# Shaping an antibody against a Roadblock/LAMTOR2 domain protein

The target was a Roadblock/LAMTOR2 domain-containing protein from Amycolatopsis: MNPSPWRSVRIAPARTPGGQATHVVLGLVAMGGGHLVAIRVGDGEPAHLARQGALELLASVRQVIAEQDRLDGRGSDE

The starting antibody Fv, numbered sequentially along each chain: VH: QVQLVQSGAEVKKPGSSVKVSCKASGGSLSSYTTYVSWVRQAPGQGLEWMGGIFPSSGTTNYAQKFQGRVTITADESTSTAYMELSSLRSEDTAVYYCARSDSYRFPDVWGQGTTVTVSS VL: DIQMTQSPSSVSTSVGDRVTITCRASQDSGYPVAWYQQKPGKAPKLLIYDTDELESGVPSRFSGSGSGTDFTLTISTLQPEDFATYYCQQQKPGTITFGGGTKVDIK

Every structure and binding verdict here came from computation, not from experiment.

## The light-chain loops and the target's N-terminal stretch

The first candidate was light Y31W/D50Q. Light Tyr31 lay against target Trp6, Val9 and Val25 and hydrogen-bonded to Arg40, while light Asp50 touched target Arg7 and bonded to the Ser8 backbone. The pair ranked far lower than the starting design, which remained the parent, the best design so far. No reliable pose emerged, so neither mutation could be singled out.

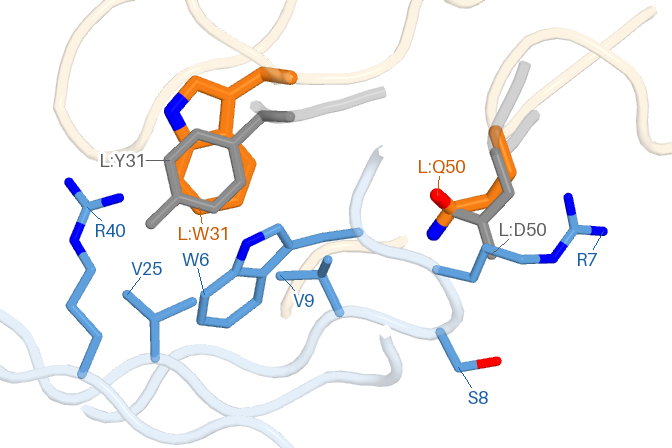
Light Y31W/D50Q with target Trp6, Arg7, Ser8 and Arg40; old side chains are gray, new ones orange and target residues blue. Here and below, any dashes link polar atoms that lie close in one sampled model; the text follows the consensus of the predictions, so the two can differ.

Next came heavy S57E/light P93W. Heavy Ser57 grazed target Pro13 and Arg15, and light Pro93 nestled against target Ile11, His23 and Val25. The calculation disfavored this candidate. Heavy Glu57 gained packing with Pro13 and a backbone hydrogen bond to Arg15, but light Trp93 only brushed target His23 and Asp43, and heavy Tyr104 left target Ser8. Tryptophan was probably too bulky for proline's niche.

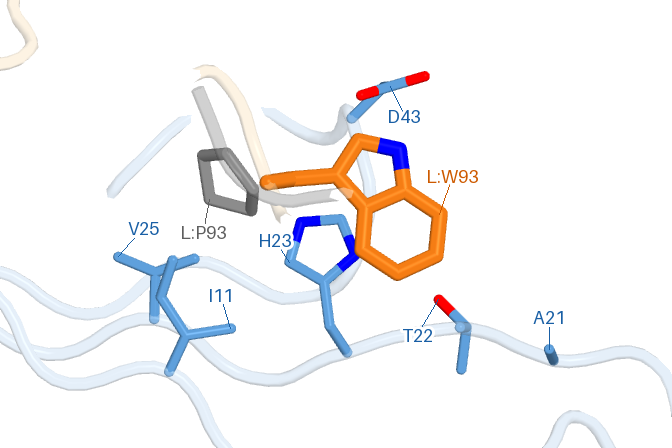
Light P93W with target Ile11, His23, Val25 and Asp43.

Light S29A/D50Q changed a serine that skimmed target Arg40, along with the aspartate beside target Arg7 and Ser8. It was expected to be a much weaker binder, and its placement was uncertain. Sharing D50Q with the first candidate cast suspicion on losing that acid, although the mutation was never tested alone.

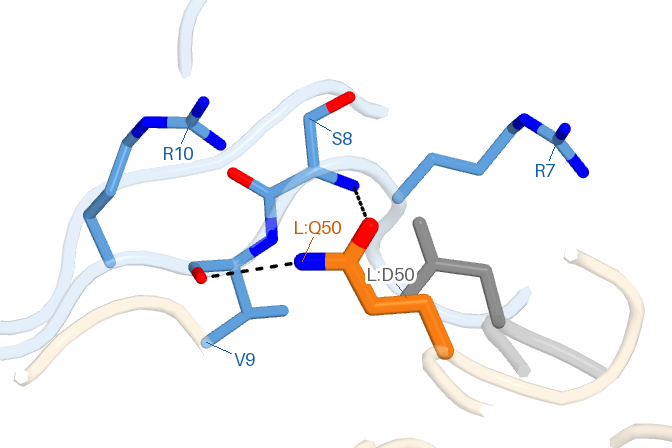
Light D50Q beside target Arg7, Ser8, Val9 and Arg10.

Heavy R105Y/light G30M replaced an arginine resting on target Ile11 and a glycine bonded backbone to backbone with target Trp6. This candidate ranked higher and became the parent. Heavy Tyr105 lay against target Ser8 and Arg10, while light Met30 kept the backbone bond and reached target Pro3. Heavy Tyr32 and Thr33 lost their hold on target Pro13 and Ala12. Removing a positive charge near Arg10 may have helped, as may either residue's new packing.

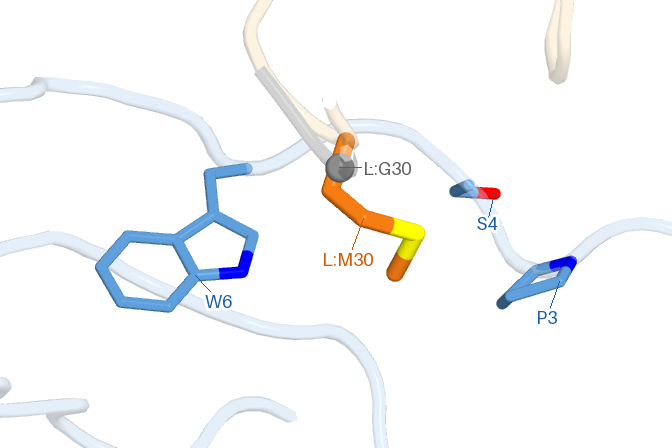
Light G30M with target Pro3, Ser4 and Trp6.

Light Y31V/P93A removed the tyrosine ring from target Trp6, Val9, Val25 and Arg40, and the proline ring from target Ile11, His23 and Val25. The calculation strongly disfavored it. There was no trustworthy pose to inspect, but the smaller side chains plausibly covered too little of this largely hydrophobic surface.

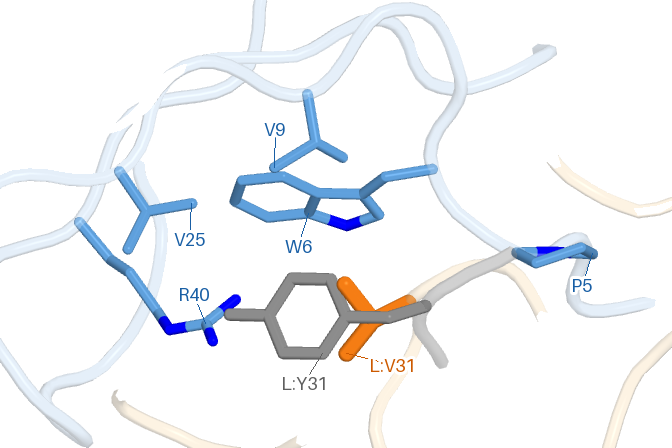
Light Y31V among target Trp6, Val9, Val25 and Arg40.

## CDR-H3 and CDR-L2 along target Arg7 to Ile11

In heavy Y105W/light D52G, the outgoing tyrosine touched target Ser8 and Arg10, and the aspartate formed a salt bridge with target Arg7. The mutations were predicted to destabilize the complex. Heavy Trp105 shifted to target Ile11, light Gly52 made no lasting contact, and heavy Ser103 stopped packing against Arg10. The lost charge pair and the looser hold on Arg10 were both plausible causes.

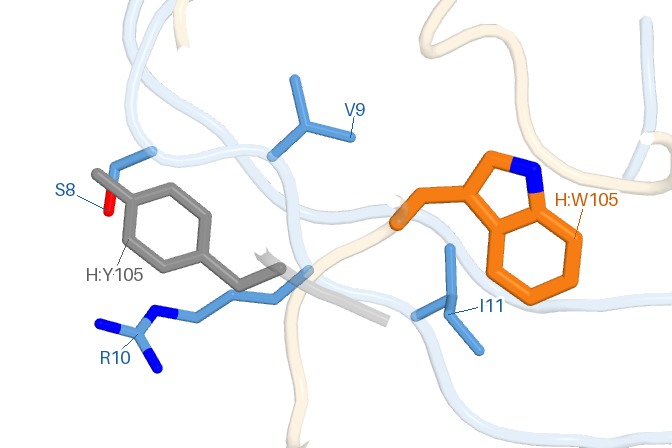
Heavy Y105W alongside target Ser8, Arg10 and Ile11.

Heavy S57T/Y104F altered a serine at the edge of target Pro13 and a tyrosine that, in this parent, leaned on target Ile11. The ranking was essentially unchanged, and the parent was kept. Heavy Thr57 grazed target Pro13 and Arg15, heavy Phe104 grazed target Val9 and Arg10, and heavy Tyr32 returned to Pro13. The hydroxyl at heavy 104 appeared dispensable, unless small gains and losses cancelled.

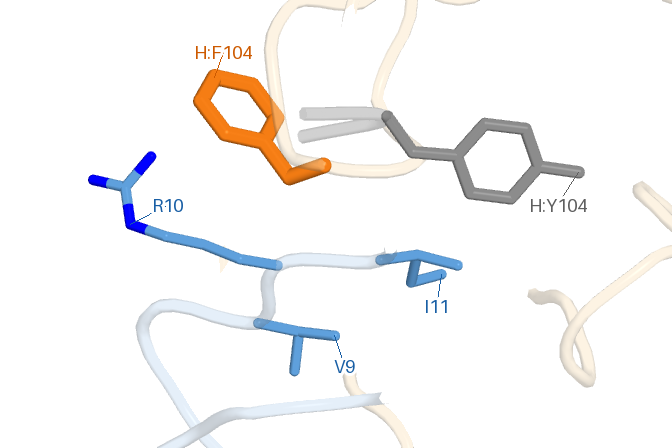
Heavy Y104F with target Val9, Arg10 and Ile11.

Heavy S57H/S103G changed the same peripheral serine together with heavy Ser103, which touched target Arg10 and paired its backbone with that of Ile11. This candidate ranked worse. Heavy His57 and Tyr32 settled against target Pro13 as heavy Thr59 left it, and heavy Tyr104 bonded to Arg10. Heavy Gly103, however, only skimmed the target, suggesting that glycine's flexibility had loosened the loop.

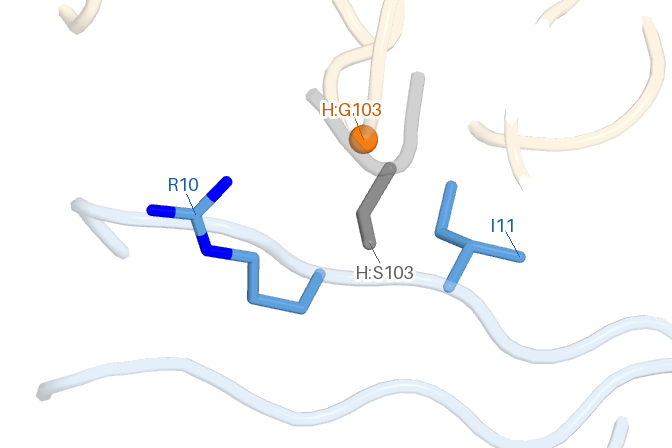
Heavy S103G next to target Arg10 and Ile11.

Two aspartates changed in heavy D102L/light D50E. Heavy Asp102 held target Arg10 through a salt bridge and a backbone hydrogen bond, and light Asp50 engaged target Arg7 and Ser8. The result was expected to be a weaker binder. Light Glu50 preserved the aspartate's contacts, whereas heavy Leu102 had no stable partner, making the lost pairing with Arg10 the likelier cause.

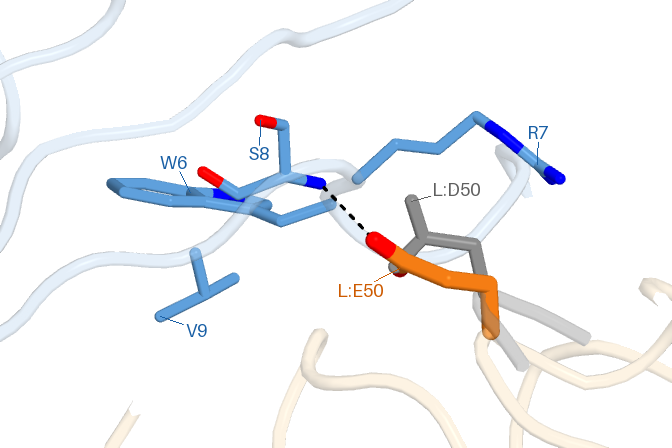
Light D50E with target Trp6, Arg7, Ser8 and Val9.

## The surface around target Ile11, His23 and Val25

Heavy D102N/light P93T replaced the acid facing target Arg10 and the proline on target Ile11, His23 and Val25. It ranked far below the parent. Heavy Asn102 lost Arg10, and light Thr93 kept His23 and bonded to target Asp43 but gave up Ile11 and Val25. New contacts from heavy Tyr32 and light Met30 did not compensate. Asparagine resembles aspartate in shape, so charge probably mattered at heavy 102, though the lost hydrophobic packing could have contributed too.

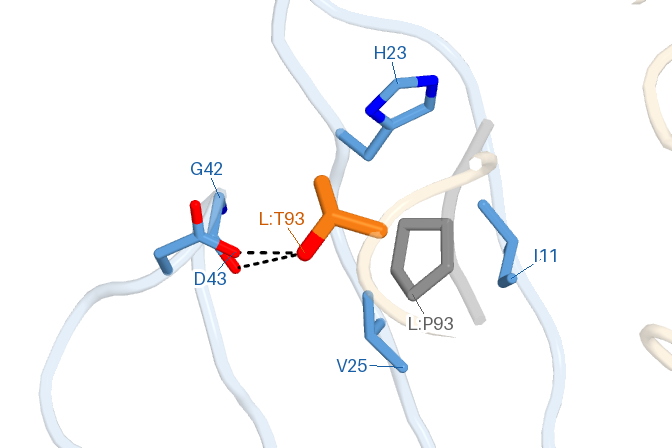
Light P93T with target Ile11, His23, Val25 and Asp43.

Heavy S103G/light P93V took away the serine on target Arg10 and Ile11 and the same proline. The calculation disfavored the combination. Heavy Gly103 kept its backbone bond to Ile11 this time but again lacked the packing against Arg10. Light Val93 met target His23 and Gly42 while missing Ile11 and Val25, hinting that hydrophobicity alone could not replace proline's shape.

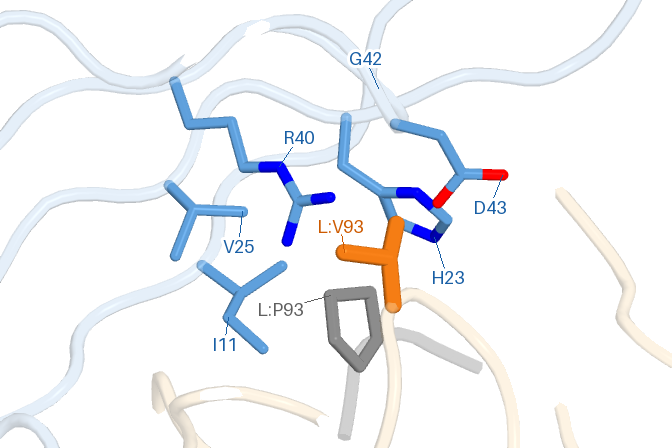
Light P93V among target Ile11, His23, Val25 and Gly42.

Heavy Y104Q/light Y31N turned two tyrosines into amides. The heavy one rested on target Ile11; the light one covered target Trp6, Val9 and Val25 and bonded to Arg40. This candidate ranked lower. Heavy Gln104 still touched Ile11, now joined by light Gln91, but light Asn31 retained only the Arg40 bond. The missing aromatic packing at light 31 seemed the main cost.

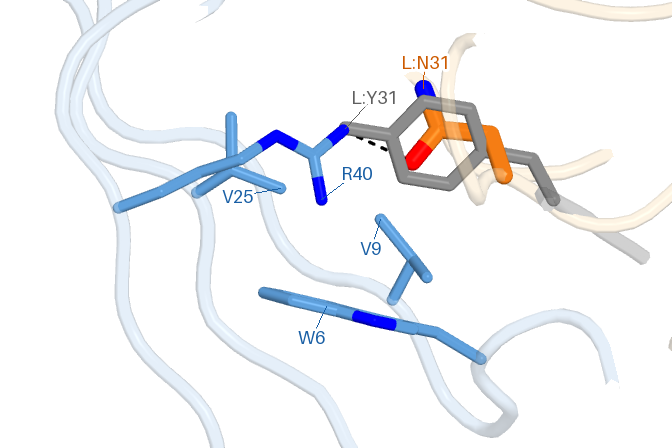
Light Y31N with target Trp6, Val9, Val25 and Arg40.

Heavy Y32F/N61Y changed two residues that had no persistent target contact in the parent. The pair was predicted to stabilize the complex, and both mutations were carried forward. Heavy Phe32 remained unengaged, while heavy Tyr61 reached target Ile11 and hydrogen-bonded to the Thr22 backbone. Tyrosine's longer reach and polar tip offered a likely explanation, although its effect was not separated from that of Y32F.

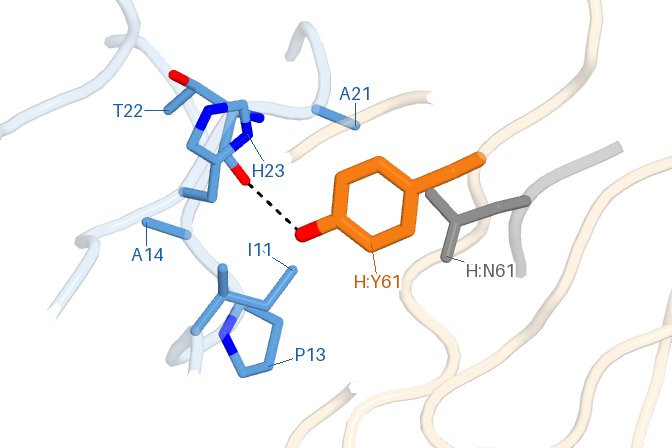
Heavy N61Y near target Ile11, Thr22 and His23.

Heavy Y61A/light K92S trimmed that tyrosine back from target Ile11 and Thr22 and replaced a lysine that brushed target Asp43. The candidate ranked worse than its new parent. Heavy Ala61 lost contact, and light Ser92 only grazed Ile11. Heavy Phe54 also slipped off Ile11, as did light Pro32 from target Trp6. These losses supported the inference that the ring at heavy 61 was useful.

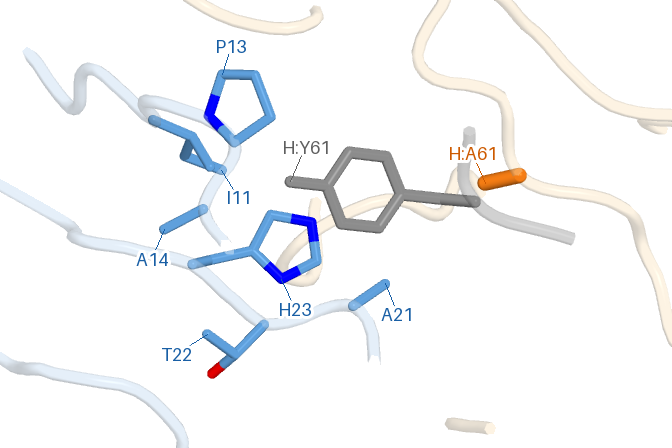
Heavy Y61A with target Ile11, Pro13, Thr22 and His23.

Light E53S/P93S put serines in place of a glutamate salt-bridged to target Arg7 and the proline on target Ile11, His23 and Val25. Weaker binding was predicted. Light Ser53 hydrogen-bonded to Arg7 and light Ser93 to target Asp43; light Met30 picked up target Pro46, but light Tyr31 lost target Val9. The hydrogen bonds were apparently poor substitutes for a charge pair and nonpolar packing.

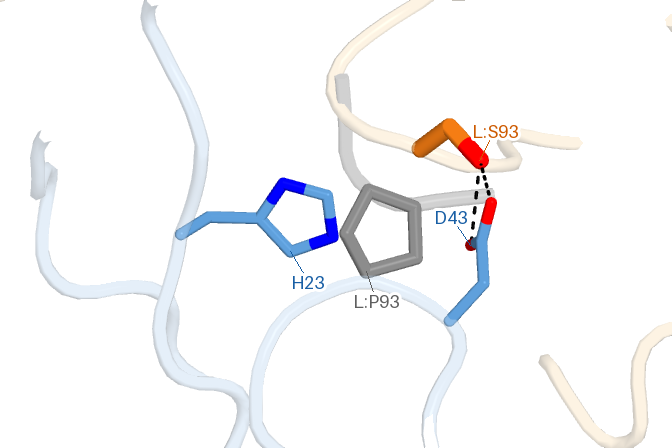
Light P93S with target His23 and Asp43, the old binder superimposed on the new pose.

Heavy S103F/light P93L introduced larger hydrophobic groups at the serine along target Arg10 and Ile11 and at the proline on Ile11, His23 and Val25. It ranked far worse and yielded no dependable pose. Crowding at either close-fitting site was possible, but there were no contacts to confirm it.

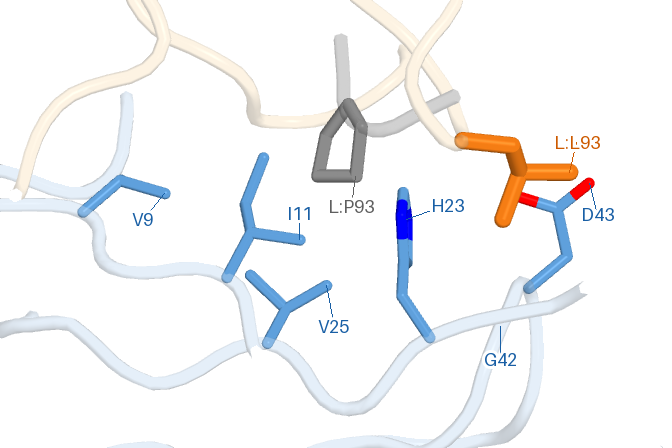
Light P93L among target Val9, Ile11, His23 and Val25.

## The target's arginines and the rim by His23

Light M30E/G94P exchanged the methionine whose backbone bonded to target Trp6 and a glycine that just reached target His23. The calculation favored this candidate, making it the parent. Light Glu30 kept the backbone bond and added a salt bridge to target Arg40. Light Pro94 and heavy Tyr61 now pressed against His23, light Pro93 traded its packing there for a backbone hydrogen bond, and heavy Tyr104 gained target Val9. The charge pair, a stiffer CDR-L3, or both could have explained the gain.

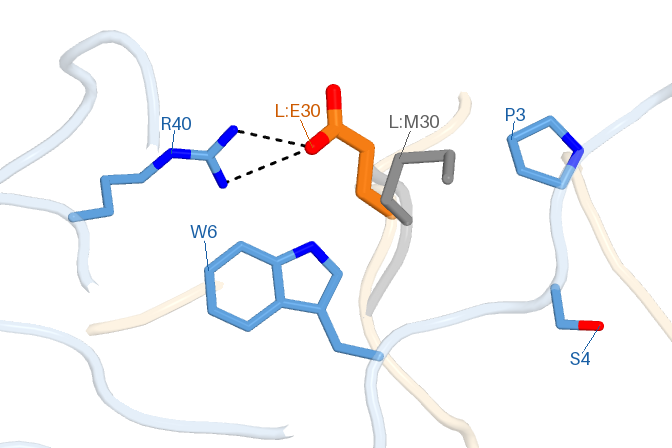
Light M30E with target Pro3, Trp6 and Arg40.

Heavy D102R/light D50A reversed the charge paired with target Arg10 and removed the acid at target Arg7 and Ser8. It was predicted to destabilize the complex severely. Heavy Arg102 found no steady partner, and light Ala50 scarcely reached Arg7. Heavy Tyr61, heavy Tyr104 and light Glu53 lost packing as well. Repulsion from Arg10 and the missing Ser8 bond probably acted together.

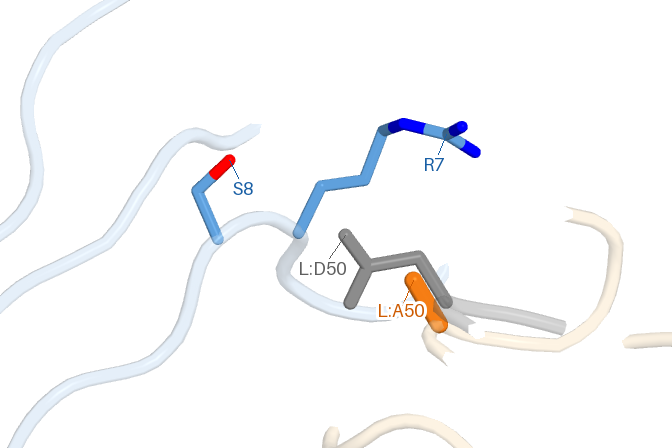
Light D50A beside target Arg7 and Ser8.

## The whole interface

The best design carried heavy Y32F/N61Y/R105Y and light G30E/G94P. It ranked far higher than the start, and its interface was predicted with confidence.

Final sequence: VH: QVQLVQSGAEVKKPGSSVKVSCKASGGSLSSFTTYVSWVRQAPGQGLEWMGGIFPSSGTTYYAQKFQGRVTITADESTSTAYMELSSLRSEDTAVYYCARSDSYYFPDVWGQGTTVTVSS VL: DIQMTQSPSSVSTSVGDRVTITCRASQDSEYPVAWYQQKPGKAPKLLIYDTDELESGVPSRFSGSGSGTDFTLTISTLQPEDFATYYCQQQKPPTITFGGGTKVDIK

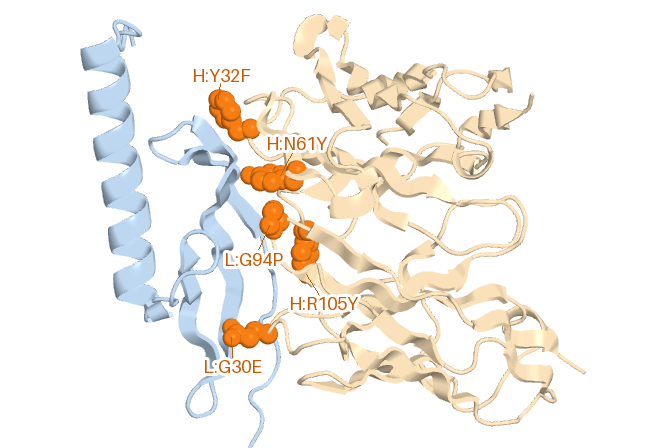
The final complex, with the target pale blue, the binder pale orange and side chains that differ from the start as orange spheres.

The predictions favored acids facing the target's arginines: light Asp50, Asp52 and Glu53 around Arg7, heavy Asp102 at Arg10, and light Glu30 at Arg40. Backbone pairing accompanied them, between light 30 and target Trp6 and between the small heavy Ser103 and target Ile11.

They also favored well-fitted rings. Light Tyr31 covered target Trp6, Val9 and Val25; heavy Tyr61 spanned target Ile11, Thr22 and His23; and heavy Tyr105 lay along target Ser8 and Arg10. Light Pro93 and Pro94 fitted the target's Ile11, His23 and Val25 patch. Heavy 57 and 104 tolerated conservative changes.

Because mutations came in pairs, lessons about single positions remained inferences. Still, every candidate that replaced light Tyr31, Asp50 or Pro93, or heavy Asp102 or Ser103, ranked lower. The calculations argued against removing or reversing the acids, trading hydrophobic packing for small polar groups, and adding bulk where a compact residue already fitted.